Side-chain swaps in a nanobody against an eL8/eL30-family protein

The target was a bacterial ribosomal protein eL8/eL30/eS12/Gadd45 domain-containing protein.

Target sequence: MNEAKIRTLLGLARRARKLAVGASAVEAHLRKQAIYLILLAEDAGANKERKLQNQLTSLQLKCPVIRYANKHDLGEILNHPDVAIIGVLDRHFADGIIMHAHFDGK

Starting nanobody, numbered sequentially along the chain: QVQLQESGGGLVQPGGSLRLSCAASGSISDFLYVGWYRQAPGKQREPVAISSSGGSTMYAEPVKGRFTISRDNAQNKVYLQMNSLKPEDTAVYYCWLYRGAFLDDSWGQGTQVTVSS

Folding the sequences together gives this model.
Amino acid sequence: MNEAKIRTLLGLARRARKLAVGASAVEAHLRKQAIYLILLAEDAGANKERKLQNQLTSLQLKCPVIRYANKHDLGEILNHPDVAIIGVLDRHFADGIIMHAHFDGK
Amino acid sequence: QVQLQESGGGLVQPGGSLRLSCAASGSISDFLYVGWYRQAPGKQREPVAISSSGGSTMYAEPVKGRFTISRDNAQNKVYLQMNSLKPEDTAVYYCWLYRGAFLDDSWGQGTQVTVSS
Repeated sequence: MNEAKIRTLLGLARRARKLAVGASAVEAHLRKQAIYLILLAEDAGANKERKLQNQLTSLQLKCPVIRYANKHDLGEILNHPDVAIIGVLDRHFADGIIMHAHFDGK
Repeated sequence: QVQLQESGGGLVQPGGSLRLSCAASGSISDFLYVGWYRQAPGKQREPVAISSSGGSTMYAEPVKGRFTISRDNAQNKVYLQMNSLKPEDTAVYYCWLYRGAFLDDSWGQGTQVTVSS
């Protein structure tokens, strides 16, 4: 996982207003089919993860979900207190984040 | 449940070329990402190349400019063209498909690539 590239892409996506931050915003954009990637903090908790799984199943969506960082780290990137879940609203940002999640920064 | 089978591996001299092929038992047009991973002896499996359904690609730094991923949705195949091969490229190469959500990845059984004089 290339942490530095992912943090950069998240910062750019935030400035471009291409992030849905938090469970309510993510749910709203899922219903519009406007999410290309979901980032779930590794410490988000089992209840939030199960709720997300149920939402995707109910809406018949195949949106990628990756576990990334923790709530504190995501909050720092977004200049926001602890963030458990983020929706990426742009395909190019989502592709970049997913691909760098698979590649090492070395 | 898509089954994947790699082919095209083998023994090649340094500087040589190989083309890996991955045949899928079903349609690959539904997969958001396709890619190639490799595993050298005693090392962890590592990504080599990834392609999105939208045409974006990414390569590991050691293979940039030498390897090219492509897909043929009509034939349900994914390819890896490997040029200017080096001994460091010696590994088992795995095809990988990702469908999305919390679904498990689909992996092939692997094909051996050996680069040696």

All structures and effects on binding described here were computed, and none was tested by experiment.

The first step evaluated M58Y in CDR2, and the resulting nanobody was predicted to bind more loosely than the starting design, which remained the template. The binder's Met58 had lain against the target's Met99, His100 and Phe103. Tyrosine kept Met99 and reached Asp95 but left the other two, and the binder's Ser52 lost its hydrogen bond to Asp95. A flexible methionine probably followed this surface better than a rigid ring.

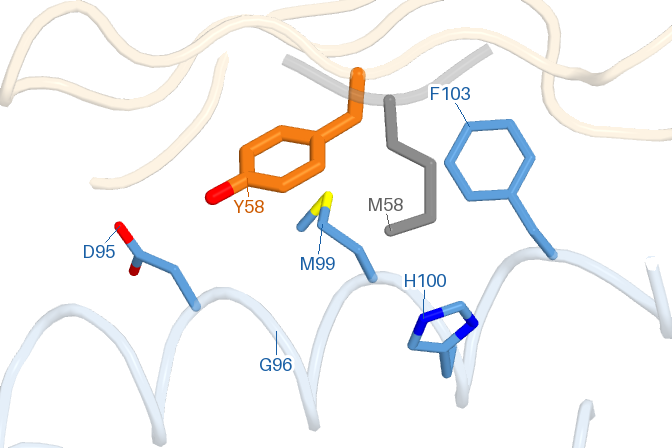
M58Y near the target's Asp95, Met99, His100 and Phe103, with the old side chain gray, the new one orange and target residues blue. Each close-up shows one of several predicted models, with close polar atoms joined by dashes; the text follows the consensus of the predictions, so the two can differ.

The predicted outcome of W96P, in CDR3, was a loss of binding, and the swap was dropped. The binder's Trp96 had rested against the target's His102, whereas proline made no lasting contact. The binder's Phe102 also left the target's Leu52 and Leu56. Removing a large ring and constraining the backbone at the base of CDR3 may have disturbed the loop beyond it.

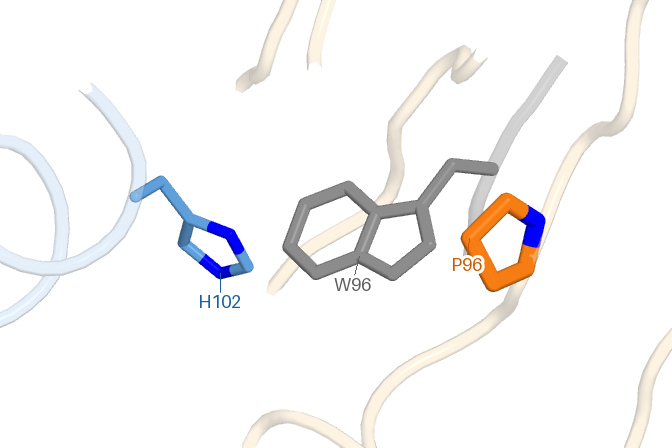
W96P beside the target's His102.

The modelled interaction of the Y33W variant, in CDR1, lost strength against the template, so it was set aside. The binder's Tyr33 had hydrogen-bonded to the target's Asp95 and also touched Ile98 and Met99 on the same helix. Tryptophan kept only Ile98, suggesting that the larger ring fitted poorly. A salt bridge appeared between the binder's Asp30 and the target's Lys62, but evidently did not compensate.

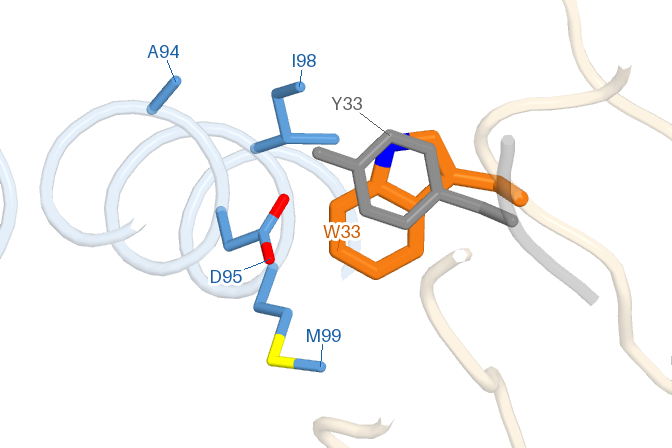
Y33W with the target's Asp95, Ile98 and Met99.

Next came Y33I, which gave a tighter predicted binder and became the template. Isoleucine gave up the tyrosine's hydrogen bond and sat against the target's Ile98 and His102. The binder's Ser56 gained a hydrogen bond to the target's Asp95, and the salt bridge from Asp30 to the target's Lys62 appeared again, although a few contacts elsewhere were lost. Since tryptophan had also brought that bridge, the likelier advantage was a compact hydrophobic side chain that let the nanobody settle against the helix.

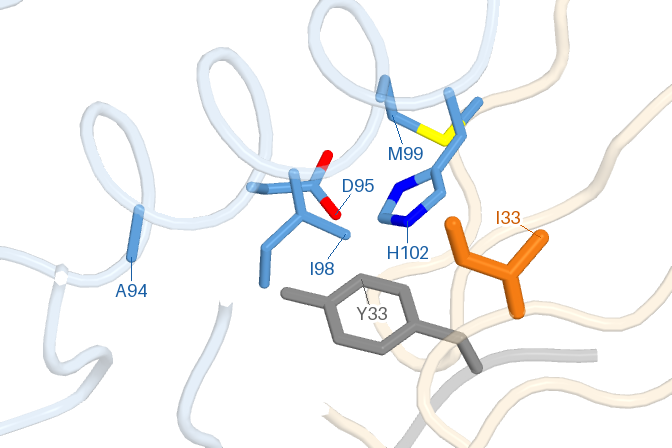
Y33I with the target's Asp95, Ile98, Met99 and His102.

For Y98W, in CDR3, the computed result was weaker binding, and the template kept its tyrosine. Both rings touched the target's Ile66 and His102, so the differences lay elsewhere. The binder's Gly100 gained a backbone hydrogen bond to the target's Val65, but its Ser56 left the target's Asp95 and Met99, and its Glu61 lost a backbone bond to the target's Gly105. Accommodating the bulkier ring may have cost contacts farther away.

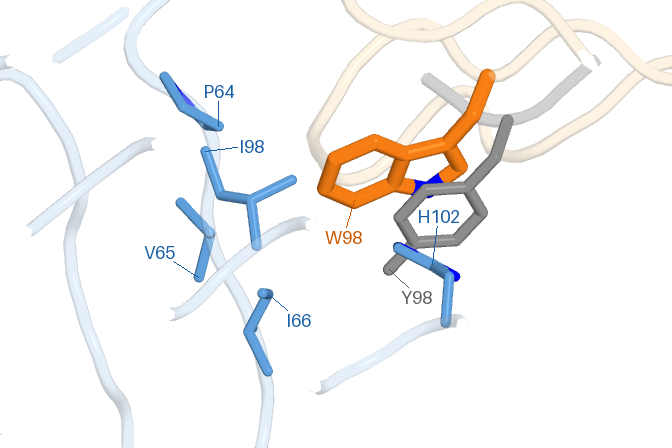
Y98W among the target's Val65, Ile66, Ile98 and His102.

The L103Y variant, also in CDR3, gained predicted strength over the template and replaced it. Neither leucine nor tyrosine held a contact with the target, and the only change noted was that the binder's Tyr98 left the target's Ile66. The contacts did not explain this gain.

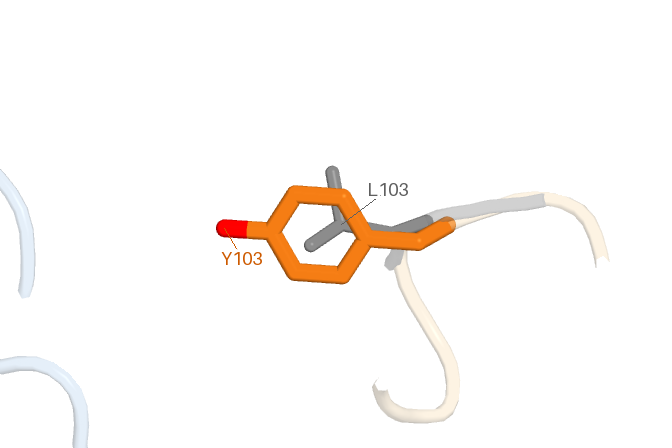
L103Y, with no target residue near enough to be drawn.

With A101I, the nanobody was expected to bind about as tightly as the template, which stayed unchanged. The binder's Ala101 in CDR3 lay along the target strand of Val65, Ile66 and Arg67, making a backbone hydrogen bond to Val65. Isoleucine preserved all of this and added the target's Glu49, while the binder's Phe102 traded the target's Leu40 for Leu56. There was apparently room for a branched side chain, with no clear reward as yet.

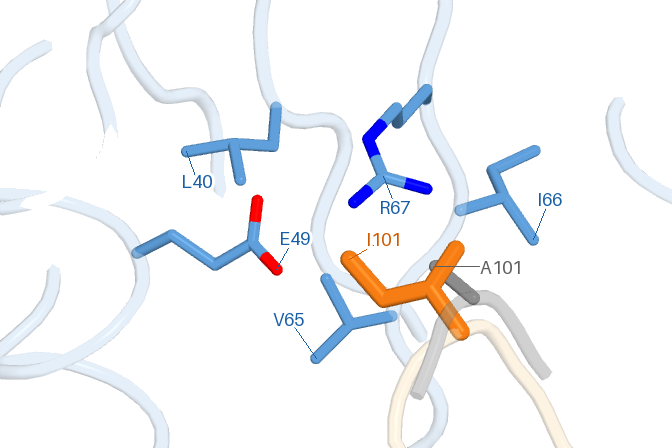
A101I beside the target's Glu49, Val65, Ile66 and Arg67.

The outcome of I33R was a large loss of predicted binding, and it was discarded. The binder's Ile33 had touched the target's Ile98 and His102, but with arginine the complex could not be modelled reliably, leaving no contacts to compare. A long, charged side chain plausibly had no place on this largely hydrophobic patch.

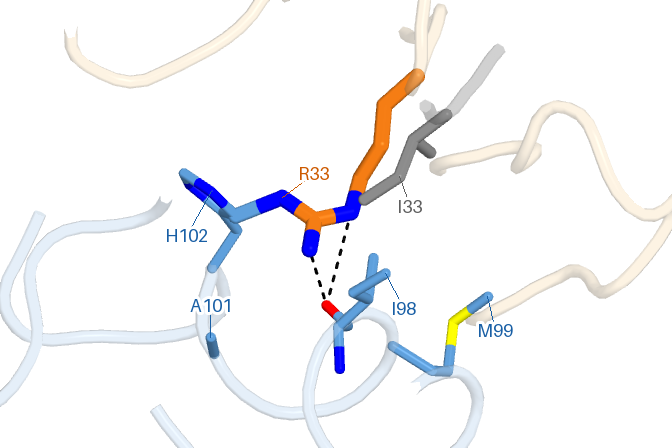
I33R near the target's Ile98, Met99 and His102.

The modelled interaction of the G100R variant, in CDR3, weakened sharply, and glycine stayed. The binder's Gly100 had only grazed the target's Val65. Arginine lay along the target's Lys62, Cys63 and Pro64 and hydrogen-bonded to the backbones of Lys62 and Val65. Meanwhile the binder's Ala101 lost its own backbone bond to Val65 and its contact with Ile66. The new contacts seem to have come at the price of the loop's alignment with the strand.

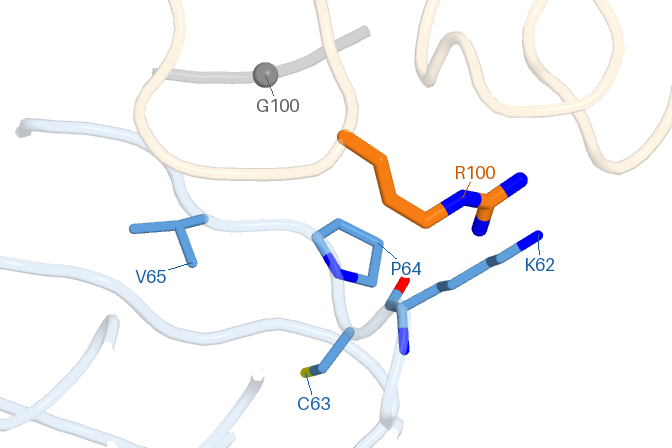
G100R along the target's Lys62, Cys63, Pro64 and Val65.

The following step evaluated R99A in CDR3, predicted to bind about as well as the template and not carried forward. Neither side chain was in sustained contact with the target. The salt bridge between the binder's Asp30 and the target's Lys62 disappeared, at no evident cost in this background.

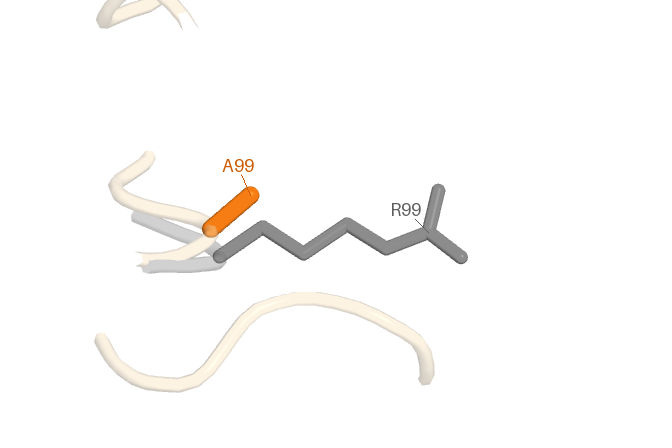
R99A, with no target residue within drawing range.

The computed outcome of L32N/A101I was an improvement, and the pair entered the template. In CDR1, the binder's Leu32 had touched the target's Pro64 and Ile98, while asparagine kept only Pro64. The binder's Ile101 held the backbone bond to the target's Val65 and the contacts along that strand. Nearby, the binder's Tyr98 regained the target's Ile66, and Asp30 came to rest against the target's Lys62. Because A101I alone had been neutral, the gain appeared to need Asn32, but whether asparagine would have helped by itself was not tested.

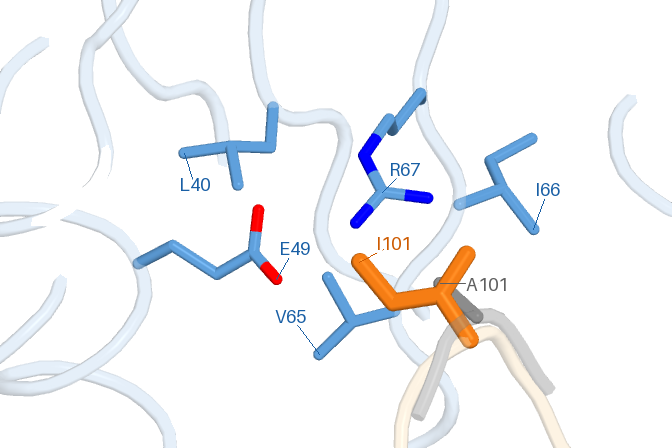
A101I, one swap of the pair, beside the target's Val65, Ile66 and Arg67.

The G54N/Y98R variant lost much of the template's predicted strength and was dropped. The binder's Gly54 in CDR2 had made a backbone hydrogen bond to the target's Asp95, and its Tyr98 had sat among the target's Ile66, Ile98 and His102, hydrogen-bonding to the histidine. After the swaps the nanobody shifted position. Its Asn54 met the target's Tyr36 and Pro64, and its Arg98 merely brushed His102. Either the loss of a flexible glycine or a charge in place of the ring could have been responsible.

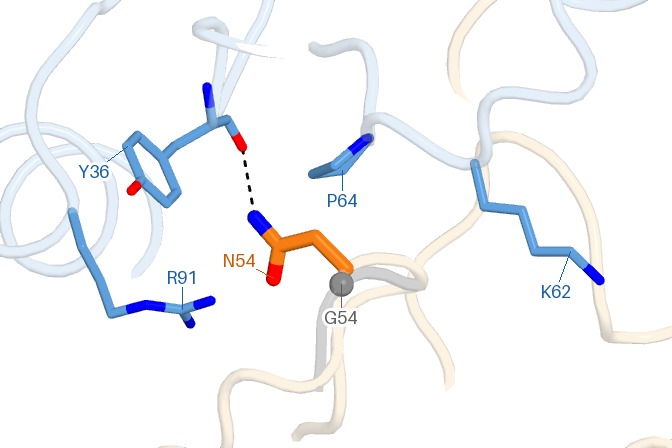
G54N near the target's Tyr36, Lys62 and Pro64, with the old binder laid onto the new pose.

R99A was then evaluated on the updated template, where it gave a far looser predicted binder and was not kept. The binder's Arg99 had only skimmed the target's Pro64, and alanine made no lasting contact. The salt bridge from the binder's Asp30 to the target's Lys62 vanished, as did the contact of its Ile33 with the target's His102. That bridge had also gone when the same swap was neutral, so the contacts explained little. A swap tolerated in one background could evidently be costly in another.

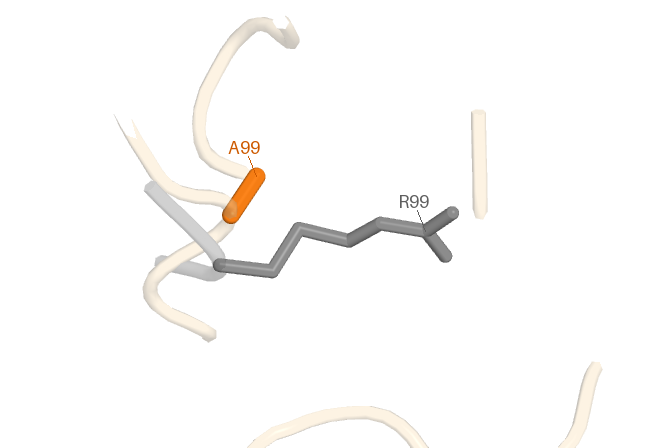
R99A on the updated template, with no target residue close enough to show.

For S51D, in CDR2, the predicted outcome was a severe loss, and serine was retained. The binder's Ser51 had made only glancing contact with the target's Met99, and aspartate held none. The nanobody nevertheless moved on the target, with its Asp30 and Asn32 leaving the target's Lys62 and Pro64. A charge here may have unsettled CDR2, whose neighbouring residues lay against the helix carrying the target's acidic Asp95.

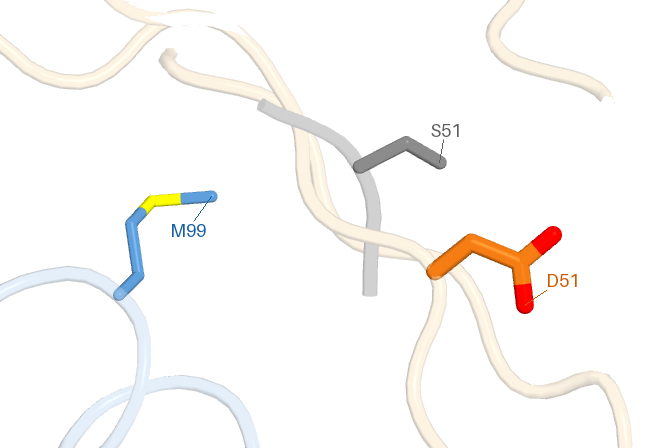
S51D near the target's Met99.

The modelled interaction of N32L/F102L was much weaker than the template's, and neither swap was adopted. The binder's Phe102 in CDR3 had spanned the target's Glu49, Leu52, Gln53, Leu56 and Val65, between a helix and the strand. The smaller leucine missed Leu52 and Leu56. The binder's restored Leu32 touched the target's Pro64 and Ile98 again. Reverting position 32 alone would have recreated the earlier A101I variant, only plainly behind this template, so poorer filling of the hydrophobic site probably added to the loss.

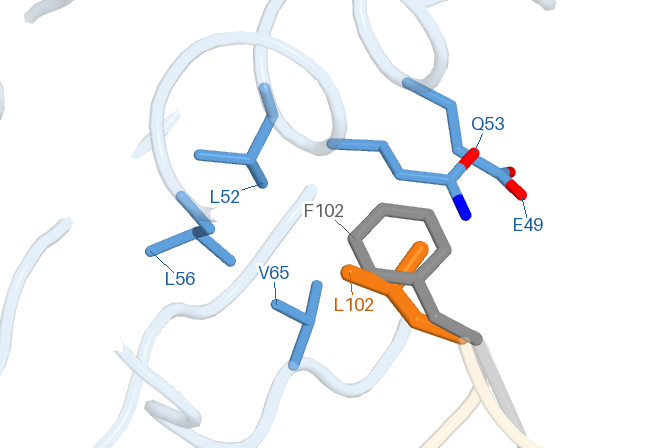
F102L, one swap of the pair, among the target's Glu49, Leu52, Gln53, Leu56 and Val65.

With N32V/I101E, the nanobody was predicted to bind more loosely, and the template stood. The binder's Val32 touched the target's Ile98 as well as Pro64, much as leucine had. Its Glu101 kept the backbone bond to the target's Val65 and formed a salt bridge with Arg67, but lost Ile66. The charge pair was not enough to offset the other changes, though the cost could not be assigned to either swap.

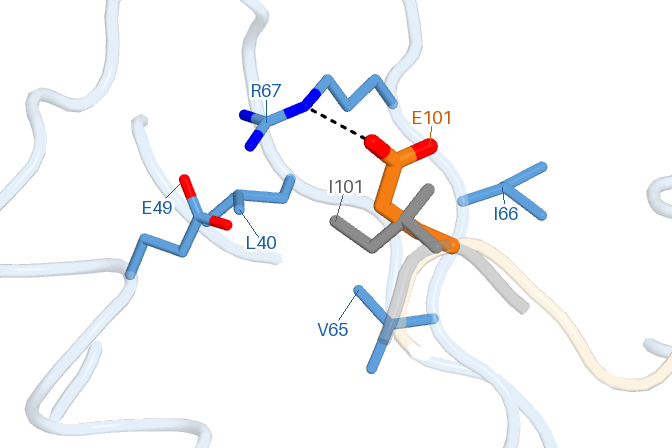
I101E, one swap of the pair, beside the target's Val65, Ile66 and Arg67.

The computed outcome of I101H was a large loss of binding, so isoleucine stayed. Histidine left the target's Val65, Ile66 and Arg67, gave up the backbone hydrogen bond, and touched the target's Leu56 instead. The binder's Tyr98 also left Ile66. Alanine, isoleucine and glutamate had all kept that backbone bond, which suggests that the ring's shape was what fitted badly beside the strand.

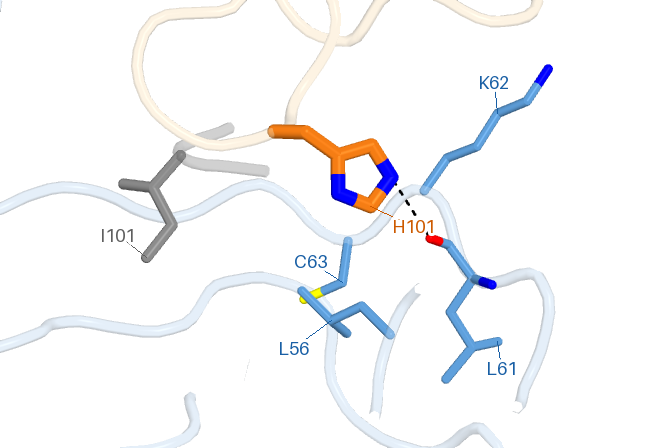
I101H near the target's Leu56, Lys62 and Cys63, with the old binder laid onto the new pose.

The I50L variant, in CDR2, roughly kept the template's predicted strength and did not replace it. Leucine covered the target's Met99 and Phe103 as isoleucine had. The binder's Ile33 left the target's His102, and its Glu61 lost the backbone bond to the target's Gly105, without evident penalty. This hydrophobic surface seemed to accept either isomer.

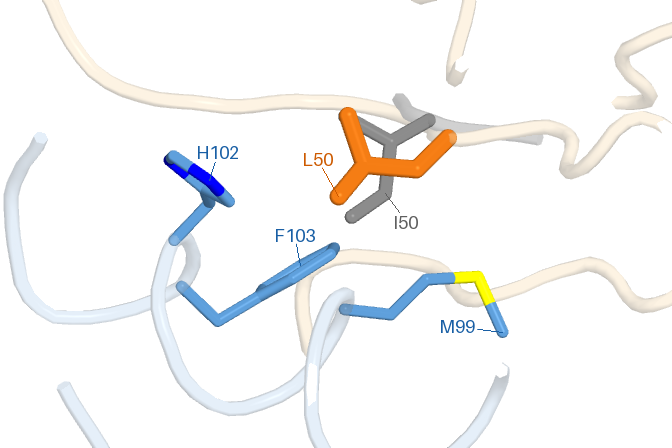
I50L with the target's Met99, His102 and Phe103.

Y59L, also in CDR2, gave a nanobody expected to bind about as tightly as the template, which was again retained. Both side chains only grazed the target's Phe103 and Gly105, consistent with a position at the rim of the interface.

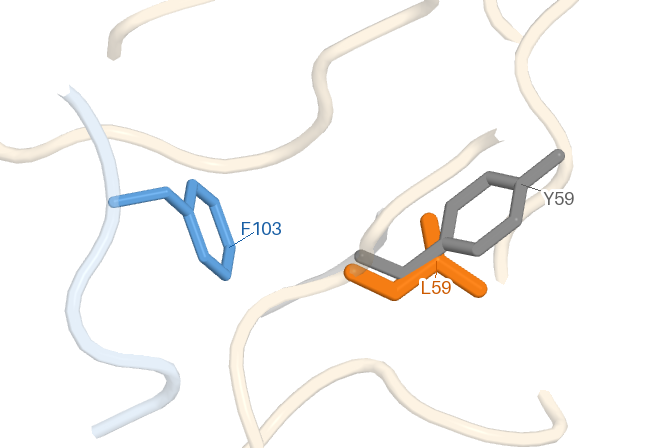
Y59L near the target's Phe103.

The best design overall carried L32N/Y33I/A101I/L103Y. It was predicted to bind far better than the starting nanobody, and its interface was modelled with confidence.

Final sequence: QVQLQESGGGLVQPGGSLRLSCAASGSISDFNIVGWYRQAPGKQREPVAISSSGGSTMYAEPVKGRFTISRDNAQNKVYLQMNSLKPEDTAVYYCWLYRGIFYDDSWGQGTQVTVSS

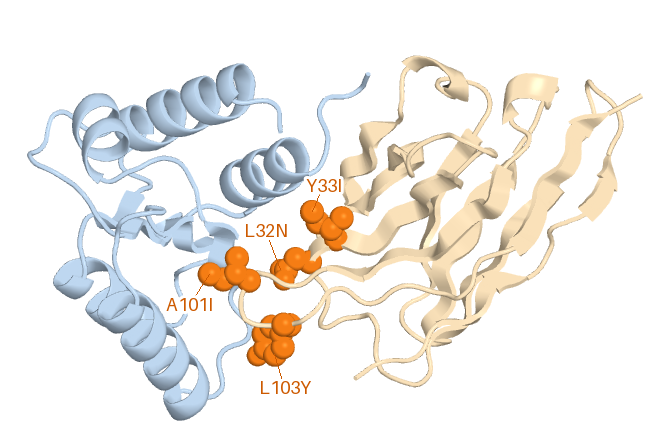
The final complex, with the target pale blue, the binder pale orange and the side chains that differ from the start as orange spheres.

On the target surface running from Asp95 to Phe103, the predictions favored well-fitted hydrophobic side chains with small polar residues alongside. On the binder, that meant a compact isoleucine at 33, isoleucine or leucine at 50, and a flexible methionine at 58. The binder's Ser52 and the backbone of its Gly54 supplied hydrogen bonds to the target's Asp95, while Trp96 and Tyr98 set aromatic rings against the target's His102.

Along the target strand from Val65 to Arg67, the predictions favored a CDR3 that preserved the backbone bond from position 101 to Val65. Glycine at 100, alanine or isoleucine at 101, and a phenylalanine at 102 reaching the target's Leu52 and Leu56 suited this arrangement. Beside the target's Lys62 and Pro64, the favored binder had Asp30 and a polar Asn32, the latter supported only in combination with Ile101. Tyr103 and, in the final background, Arg99 were also preferred, for reasons the contacts left unclear.

The predictions disfavored larger rings at binder positions 33, 58 and 98, histidine at 101, proline at 96, and the charges introduced by I33R, S51D and G100R. A new salt bridge or hydrogen bond was a poor guide to modelled affinity when the fit against the helix or the pairing with the strand suffered.